# Nanobody design against a tail fiber assembly protein

An arginine stands out on one helix of this tail fiber assembly protein, about a turn from a leucine on one side and a second arginine on the other. A nanobody (VHH) of 118 residues was designed against the protein, with a script choosing substitutions to try on the best design so far. Every structure and binding effect described here was computed, not measured.

Target sequence, possibly one domain of the protein: MTDVKDDIENPQPTLVYEYAAVDPAWPELMVYKGTPTEVRAGEEAPANSTHWAPNENIGTVPYFDGEGWVPGIPLNRITLSEAQRVAEAAAAEAFQAEVESINAGYSAAERAVWADQVAAATDVVAGRESSILTALAEARGVDVETLALKILDKDAAYKATYFKALGAYQKKRDEIGAATKVTQLSFTLDMVRRVRSSGGF

Starting nanobody: QVQLVQSGGGLVQAGGSLRLSCAASVRISDLRSVGWYRQAPGKQRELVADITSTGDTNYADSGKGRFTISRDNAKNTVYLQMNRLKPEDTAVYYCHALVVTSYLYEAWGQGTQVTVSS

Predicted structure:
């Protein structure tokens, strides 16, 4: 009876262990936030927390599968369709970033007239006149035939680089679509790296 | 679970060579990838090289052209041959594997010190 008064008057905090989704696209991929959270008596614990401490497994980032701490990403919680959708989005994002890098030397206005410049340069190399390329060469203070060759060389190099990147992306997209098991998808290294970045290692 | 046991490492003068070994408790071909990371004092752990289950290799720029990763499936062992070592290669080297079961998880070796004196 007297012990109840002491507990009420001097309550001890409890520890909880918070977890969070690594990526909004993967809400079922839950990782320990890294430090225990104190909860005072009578206060509610944060959402996405548990009273069980993560495993003392050294060198492993603890994952939460909704019922307990596990040693890794629980692949049985991820459907093939979900994994394919995420892998395709990641591949598309990587391709888009590569395209932006390829295009980095050109403003949107320059890219808008790229095809016109190539067509004009083709005419000049073929011995035809181009008022567009003549005006451009004059404004730049360069020889029109030399400019035409530089434009065609630049276009050939650009296309070689772009279509190599496109082909690599399309091959990856085909491989993702042909997968029959989540374990066949190559996104796993990217997921591990994302987990390390958000959860610490 | 999967255990990775490292050997090799030690002290070597600049320009020298070392070979690191990592023996796995399972077949190397059953690992999604296996390779090495390194961590110098005060720095983040960084990839050095890895090899996938299909045999594809990947090298960090810092060791490209000097380091070679290879595997011996009969011995369940992966090797990192490090040539023309530089003082900036001084670090603890960790064997790393990506394991796929019902879970996607990482296994780490115990680490081995590599020290390159000038």
């Amino acid at each position: 009876m007297t012990d109840v008064k002491d507990d009420i008057e001097n309550p001890q905090p409890t520890l909880v262990y918070e977890y969070a989704a690594v990526d909004p696209a993967w809400p079922e991929l839950m990782v320990y936030k890294g430090t225990p959270t104190e909860v005072r008596a009578g206060e509610e614990a944060p959402a996405n927390s548990t009273h069980w401490a993560p495993n003392e497994n050294i060198g492993t980032v603890p994952y939460f599968d909704g019922e307990g701490w596990v040693p890794g990403i629980p692949l049985n919680r991820i459907t093939l369709s979900e994994a394919q959708r995420v892998a395709e989005a990641a591949a598309a994002e990587a391709f888009q970033a590569e395209v932006e890098s390829i295009n980095a030397g050109y403003s949107a206005a320059e890219r808008a007239v790229w095809a016109d410049q190539v067509a004009a340069a083709t005419d000049v190399v073929a011995g035809r006149e181009s008022s567009i390329l003549t005006a451009l060469a004059e404004a730049r203070g360069v020889d029109v035939e030399t400019l035409a060759l530089k434009i065609l060389d630049k276009d050939a190099a650009y296309k070689a680089t772009y279509f190599k990147a496109l082909g690599a992306y399309q091959k990856k997209r085909d491989e993702i679509g042909a997968a029959t098991k989540v374990t066949q998808l190559s996104f796993t290294l990217d997921m591990v790296r994302r987990v390390r970045s958000s959860g610490g290692f | 679970q999967v255990q990775l046991v490292q050997s090799g490492g030690g002290l070597v003068q600049a320009g020298g060579s070392l070979r690191l070994s990592c023996a796995a408790s399972v077949r190397i071909s059953d690992l999604r990838s296996v390779g090495w990371y390194r961590q110098a004092p005060g720095k983040q752990r960084e990839l050095v090289a890895d090899i996938t289950s299909t045999g594809d290799t990947n090298y960090a720029d810092s060791g490209k052209g000097r380091f070679t990763i290879s595997r011996d499936n009969a011995k369940n062992t992966v090797y990192l041959q490090m040539n023309r070592l530089k003082p900036e290669d001084t670090a603890v080297y960790y064997c790393h594997a990506l394991v796929v079961t019902s879970y996607l998880y990482e296994a780490w070796g115990q680490g081995t010190q590599v020290t390159v004196s000038s």

Numbering is sequential along each chain and follows no antibody scheme. All substitutions were in the nanobody, which at the start had no reliably predicted position on the target.

## Trial 1

H96E, L98Y and E106M, all in CDR3, decreased predicted affinity. They moved an acid along the loop and added an aromatic ring. Neither version could be placed with confidence, so no contacts explained the decrease.

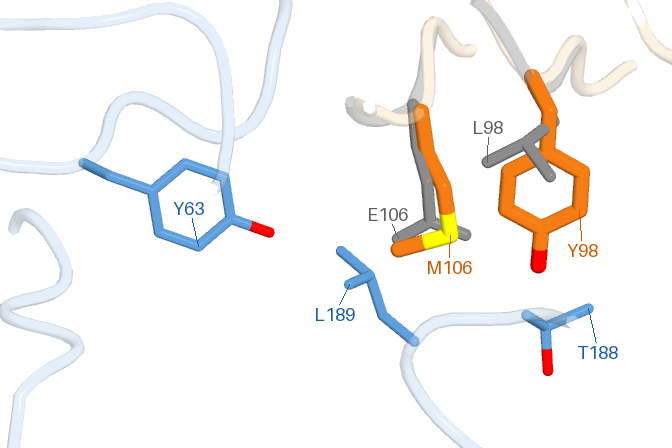
E106M and L98Y near target Y63, T188 and L189, with the old binder laid onto the new pose (old side chains gray, new ones orange, target residues blue). Each close-up shows one of several predicted models, with close polar atoms joined by dashes; the discussion ignores those that don't recur across predictions.

## Trial 2

With S33T in CDR1 and Y103H, Y105A and E106D in CDR3, predicted affinity decreased. The loop gave up both tyrosines, but the binding mode was uncertain before and after, leaving the cause unknown.

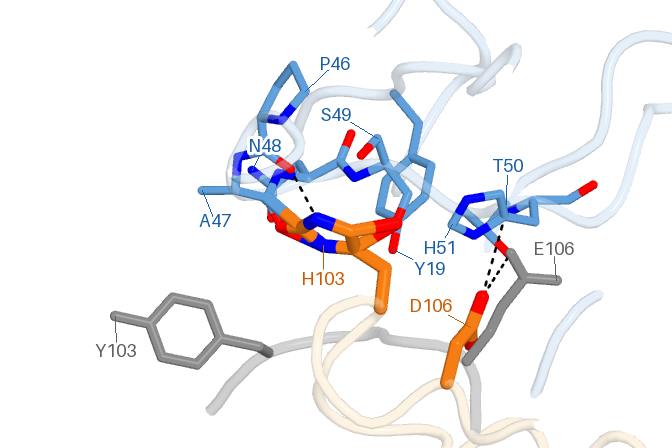
Y103H and E106D near target Y19 and P46 to H51, with the old binder laid onto the new pose.

## Trial 3

R32L in CDR1, together with H96E, L98Y and S102Y in CDR3, lowered predicted affinity. The added leucine and tyrosines offered hydrophobic surface, yet no dependable interface emerged. The starting sequence remained the best design so far.

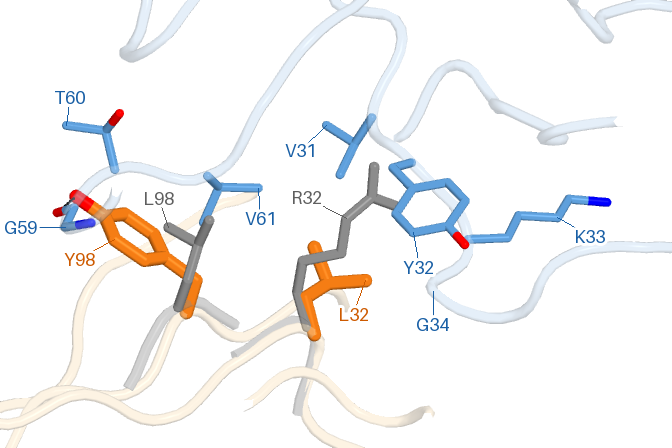
R32L and L98Y near target V31 to G34 and G59 to V61, with the old binder laid onto the new pose.

## Trial 4

S33A in CDR1, D56E in CDR2, and T101G and Y103F in CDR3 increased predicted affinity. A confident binding mode appeared, and all four were carried forward.

Nanobody F103 lay against a target loop made of V70, P71, G72, I73 and P74, while A33 packed against L189 on a target helix. Both substitutions removed a hydroxyl, which plausibly suited these nonpolar surfaces. G101 only grazed target L75, though glycine's flexibility may have helped CDR3 settle. E56 had no lasting contact with the target. Because the four came together, none could be given the credit.

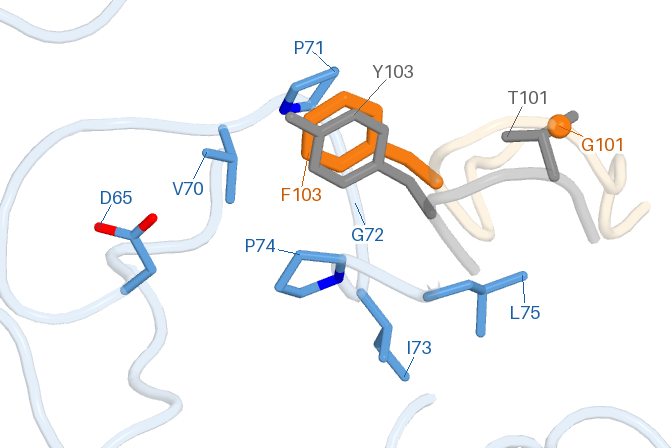
Y103F and T101G beside target D65 and V70 to L75.

## Trial 5

Predicted affinity decreased sharply with L98Y, G101Y, S102T and L104I in CDR3, and the binding mode became uncertain. Nanobody S102 and L104 had made backbone-to-backbone hydrogen bonds with target L75 and I73, respectively. L104 had also packed against target I73, L75 and T188, and L98 against L189 and V192. The tyrosines may have been too bulky, or the branching of threonine and isoleucine next to the backbone may have disturbed the pairing.

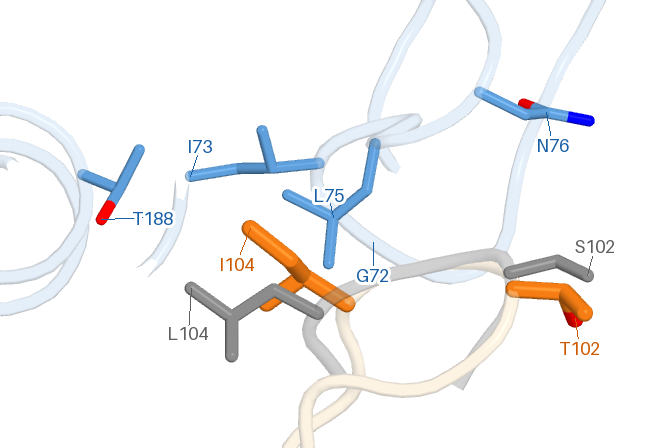
S102T and L104I laid onto the earlier pose, near target G72, I73, L75, N76 and T188.

## Trial 6

D50L in CDR2, with L98Y and F103L in CDR3, caused a large decrease in predicted affinity. Nanobody D50 had formed a salt bridge with target R193, which leucine cannot do. The variant also changed the side chains resting on the target's helix and loop, so any of the three could have cost it a defined position.

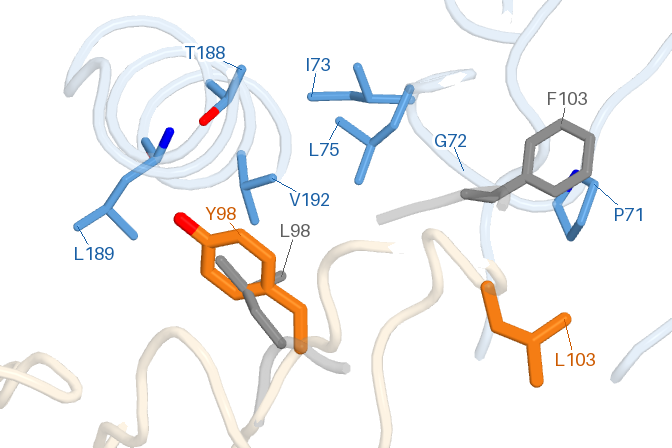
F103L and L98Y laid onto the earlier pose, near target P71 to I73, L75, L189 and V192.

## Trial 7

The combination of A33I, D50T and F103Y decreased predicted affinity steeply and left no trustworthy interface. Threonine lacked the charge to pair with target R193, and isoleucine may have crowded L189 where alanine had fitted. Tyrosine also brought a hydroxyl back to the ring that had covered the nonpolar target loop.

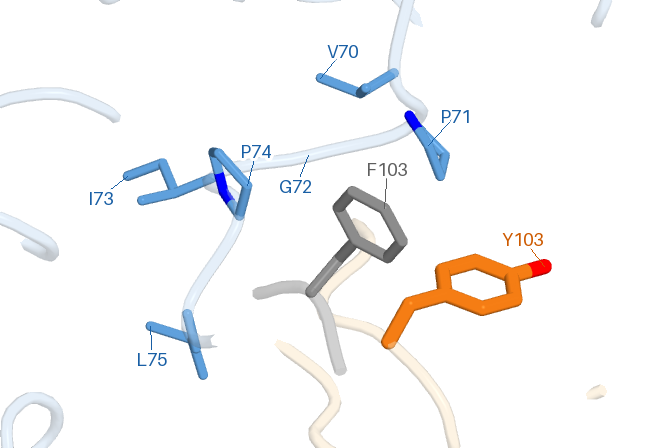
F103Y laid onto the earlier pose, beside target V70 to L75.

## Trial 8

For D50S and T52S in CDR2 plus Y105F in CDR3, predicted affinity fell a long way, and the nanobody could no longer be placed reliably. Its T52 had only brushed target L189, as Y105 had P71 and G72. Losing the salt bridge to target R193 was therefore the likeliest cause, though it was not tested alone.

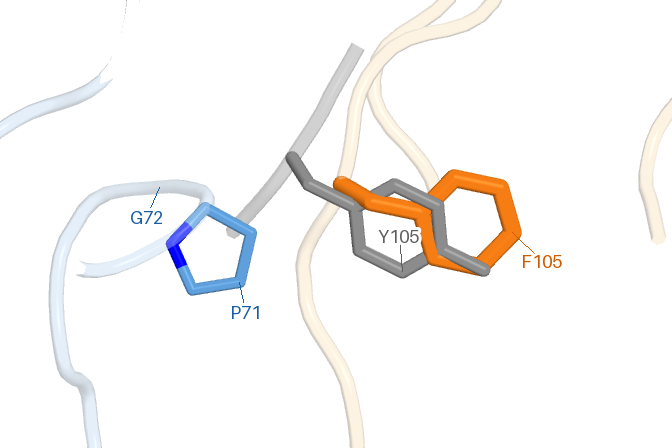
Y105F laid onto the earlier pose, beside target P71 and G72.

## Trial 9

R32L, L98F, V100L and S102E decreased predicted affinity, with the binding mode again unresolved. Nanobody R32 had hydrogen-bonded to the backbone of target T183 and packed against T183 and L189. A leucine side chain could not supply that bond. L98F and V100L also enlarged residues already touching the target, at L189 and V192 and at T183 respectively, perhaps beyond the space available.

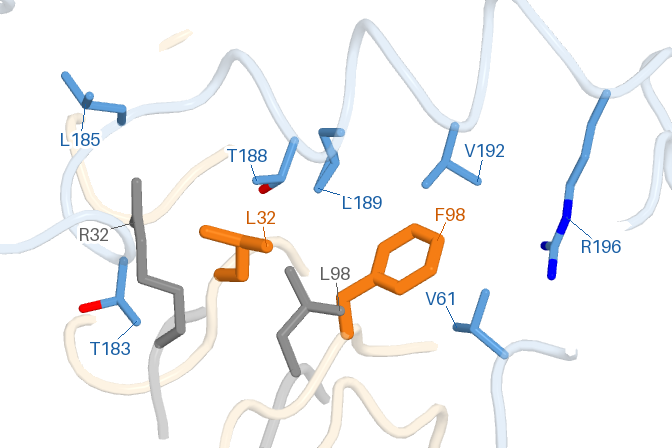
R32L and L98F near target T183, L185, T188, L189 and V192.

## Trial 10

Predicted affinity dropped heavily after N58Y in CDR2 and L98F and Y105F in CDR3. Nanobody N58 had rested against target R193. Aromatic rings can stack on arginine, but this variant gave no credible complex. Rings at 58 or 98 may have been too large to sit against the target helix.

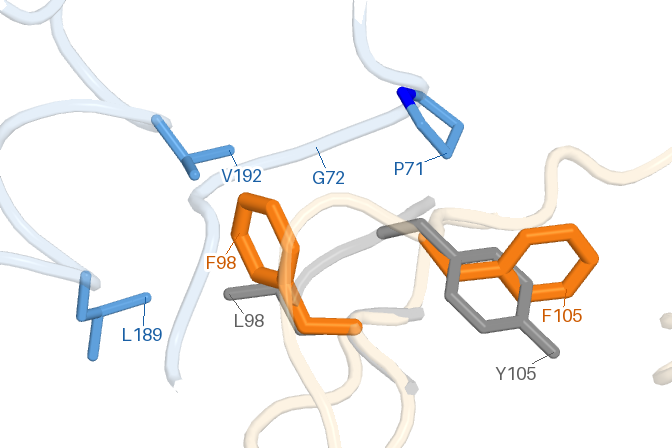
Y105F and L98F laid onto the earlier pose, near target P71, G72, L189 and V192.

## Trial 11

R32H, F103N, L104F and Y105R produced a large decrease in predicted affinity and an uncertain placement. Asparagine put a small polar group where phenylalanine had covered target V70 to P74, and L104F added bulk beside target I73, L75 and T188. The shorter histidine may also have fallen short of the backbone of target T183.

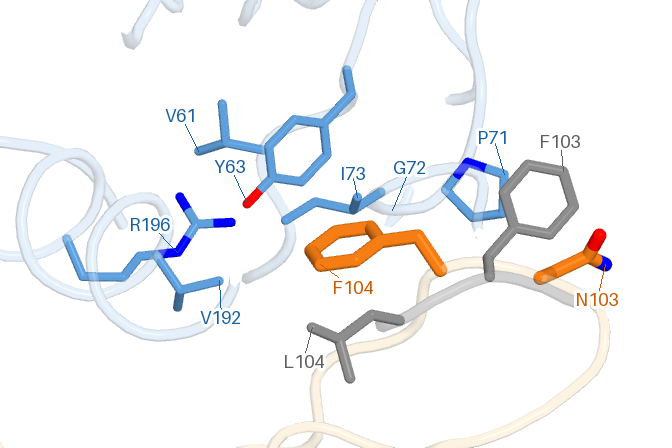
L104F and F103N laid onto the earlier pose, near target V61, Y63, P71 to I73 and V192.

## Trial 12

R32Q in CDR1, with S102E and Y105L in CDR3, increased predicted affinity greatly. All three were carried forward into the new best design so far.

Nanobody Q32 still packed against target T183. It gave up arginine's bond to the T183 backbone and its contact with L189, and instead hydrogen-bonded to T188 and to the backbone of L185. Glutamine's neutral amide can both donate and accept hydrogen bonds, which may have suited this spot. L105 packed against target P71, which tyrosine had scarcely reached, and E102 kept the backbone bond to target L75.

Elsewhere, nanobody framework residue L47 lost its packing on target R193 and a backbone hydrogen bond with S197. The new contacts at 32 and 105 were plausible sources of the gain, but neither was isolated.

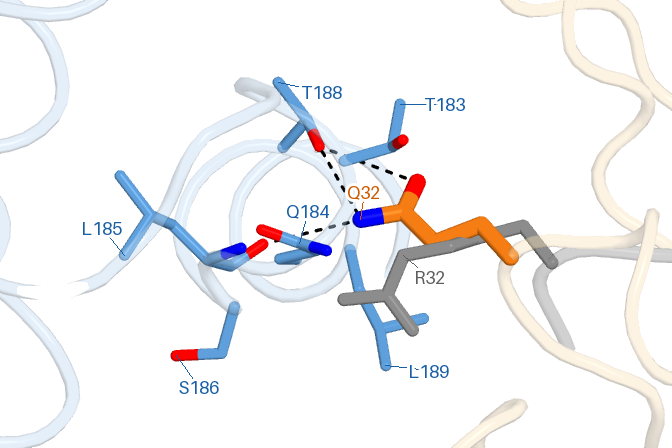
R32Q beside target T183 to S186, T188 and L189.

## Trial 13

L98M, V100M, G101F and E102L in CDR3 sharply decreased predicted affinity, and confidence in the complex was lost. Nanobody L98 had packed against target L189 and V192, and V100 against T183, where longer methionines may have fitted poorly. Replacing glycine with phenylalanine could also have strained the loop next to the backbone bond with target L75.

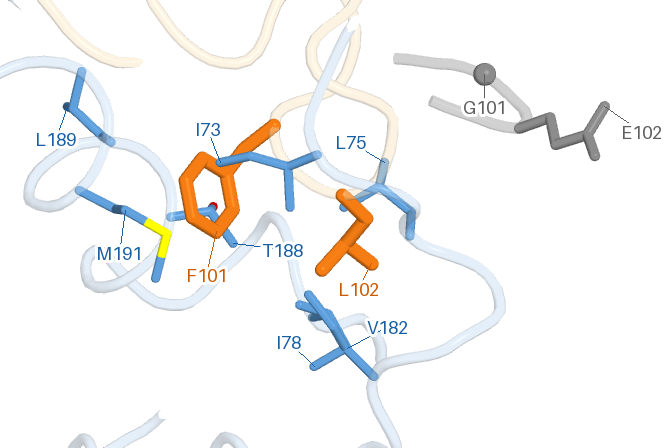
E102L and G101F laid onto the earlier pose, near target I73, L75, I78, V182 and M191.

## Trial 14

With N58G, L98I and L104Y, predicted affinity decreased by a wide margin and no firm binding mode remained. Glycine removed the side chain that had met target R193. Isoleucine reshaped the surface facing target L189 and V192, and tyrosine may have overfilled the space among I73, L75 and T188.

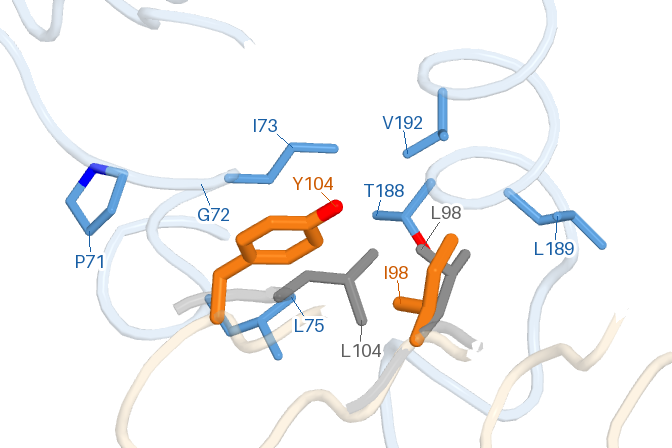
L104Y and L98I laid onto the earlier pose, near target I73, L75, T188, L189 and V192.

## Trial 15

D50R, L98N and G101T brought a steep decrease in predicted affinity, leaving the nanobody's position in doubt. Arginine replaced the acid paired with target R193 and would be expected to repel it. Asparagine offered a polar amide to the nonpolar L189 and V192 of the target, and threonine may have stiffened CDR3.

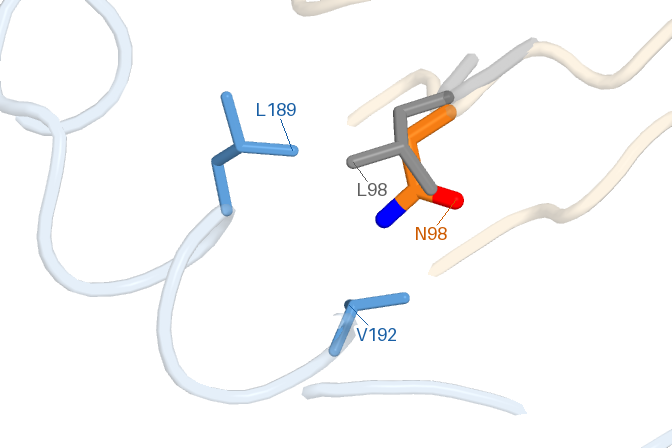
L98N laid onto the earlier pose, beside target L189 and V192.

## Trial 16

Predicted affinity decreased greatly with A33N, H96Y and L98I, and the interface could not be modelled with confidence. All three nanobody positions had faced the same target helix: A33 at L189, H96 lightly at V192, and L98 at both. Added bulk, added polarity or altered branching could each have spoiled that fit.

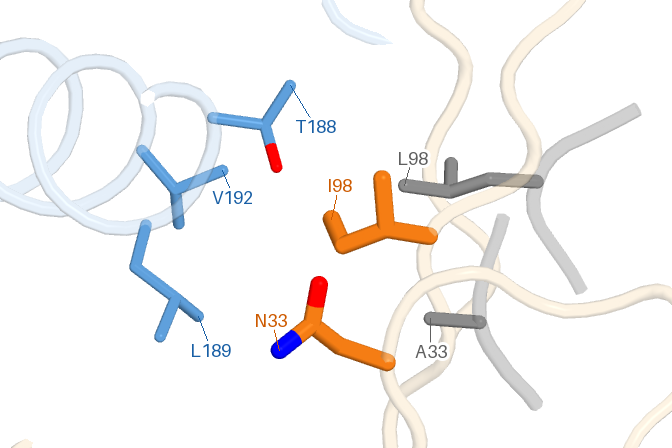
L98I and A33N near target T188, L189 and V192.

## Trial 17

L98N, G101N and F103I in CDR3 gave a large decrease in predicted affinity and no settled binding mode. The variant lost both the leucine on target L189 and V192 and the flat ring across V70 to P74. It probably weakened packing on helix and loop at once.

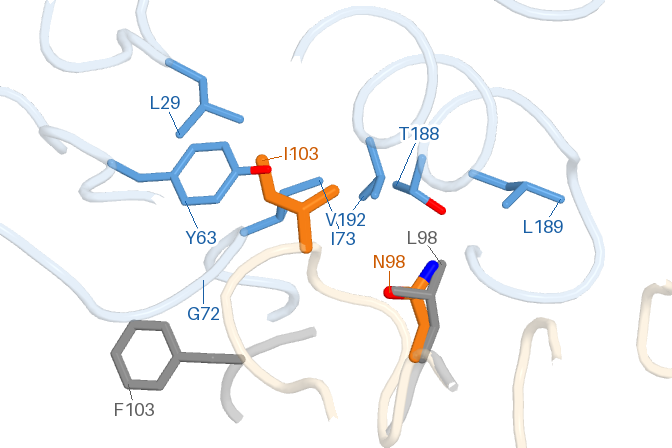
F103I and L98N laid onto the earlier pose, near target G72, I73, T188, L189 and V192.

## What the predictions favor

The best design overall came from trial 12. It carried R32Q, S33A, D56E, T101G, S102E, Y103F and Y105L, had a confidently modelled interface, and was far above the start in predicted affinity.

Its sequence: QVQLVQSGGGLVQAGGSLRLSCAASVRISDLQAVGWYRQAPGKQRELVADITSTGETNYADSGKGRFTISRDNAKNTVYLQMNRLKPEDTAVYYCHALVVGEFLLEAWGQGTQVTVSS

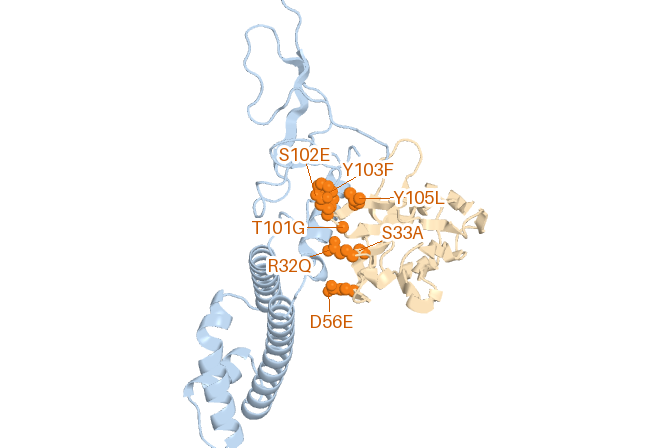
The whole final complex, with the target pale blue, the nanobody pale orange and side chains that differ from the start as orange spheres.

Every trial combined substitutions, so preferences at single positions are inferences. On the target loop from V70 to L75, the predictions favored backbone pairing through nanobody positions 102 and 104, with phenylalanine at 103 and leucines at 104 and 105 covering the nonpolar surface. Against target T183 to V192, they favored compact nonpolar residues (A33, L98 and V100), with Q32 supplying hydrogen bonds.

The target's arginines were met by acids: nanobody D50 paired with R193, with N58 packed alongside, and E106 paired with R196. The framework contributed too. Y37 and W108 packed against target R196, W108 also packed on G59 and hydrogen-bonded to its backbone, and Q44 touched G199.

The predictions argued against removing or reversing the charge at nanobody position 50, enlarging A33, G101 or L104, and replacing F103. They also argued against changing L98, since every variant that did so had lower predicted affinity, even with a similar side chain such as isoleucine or methionine.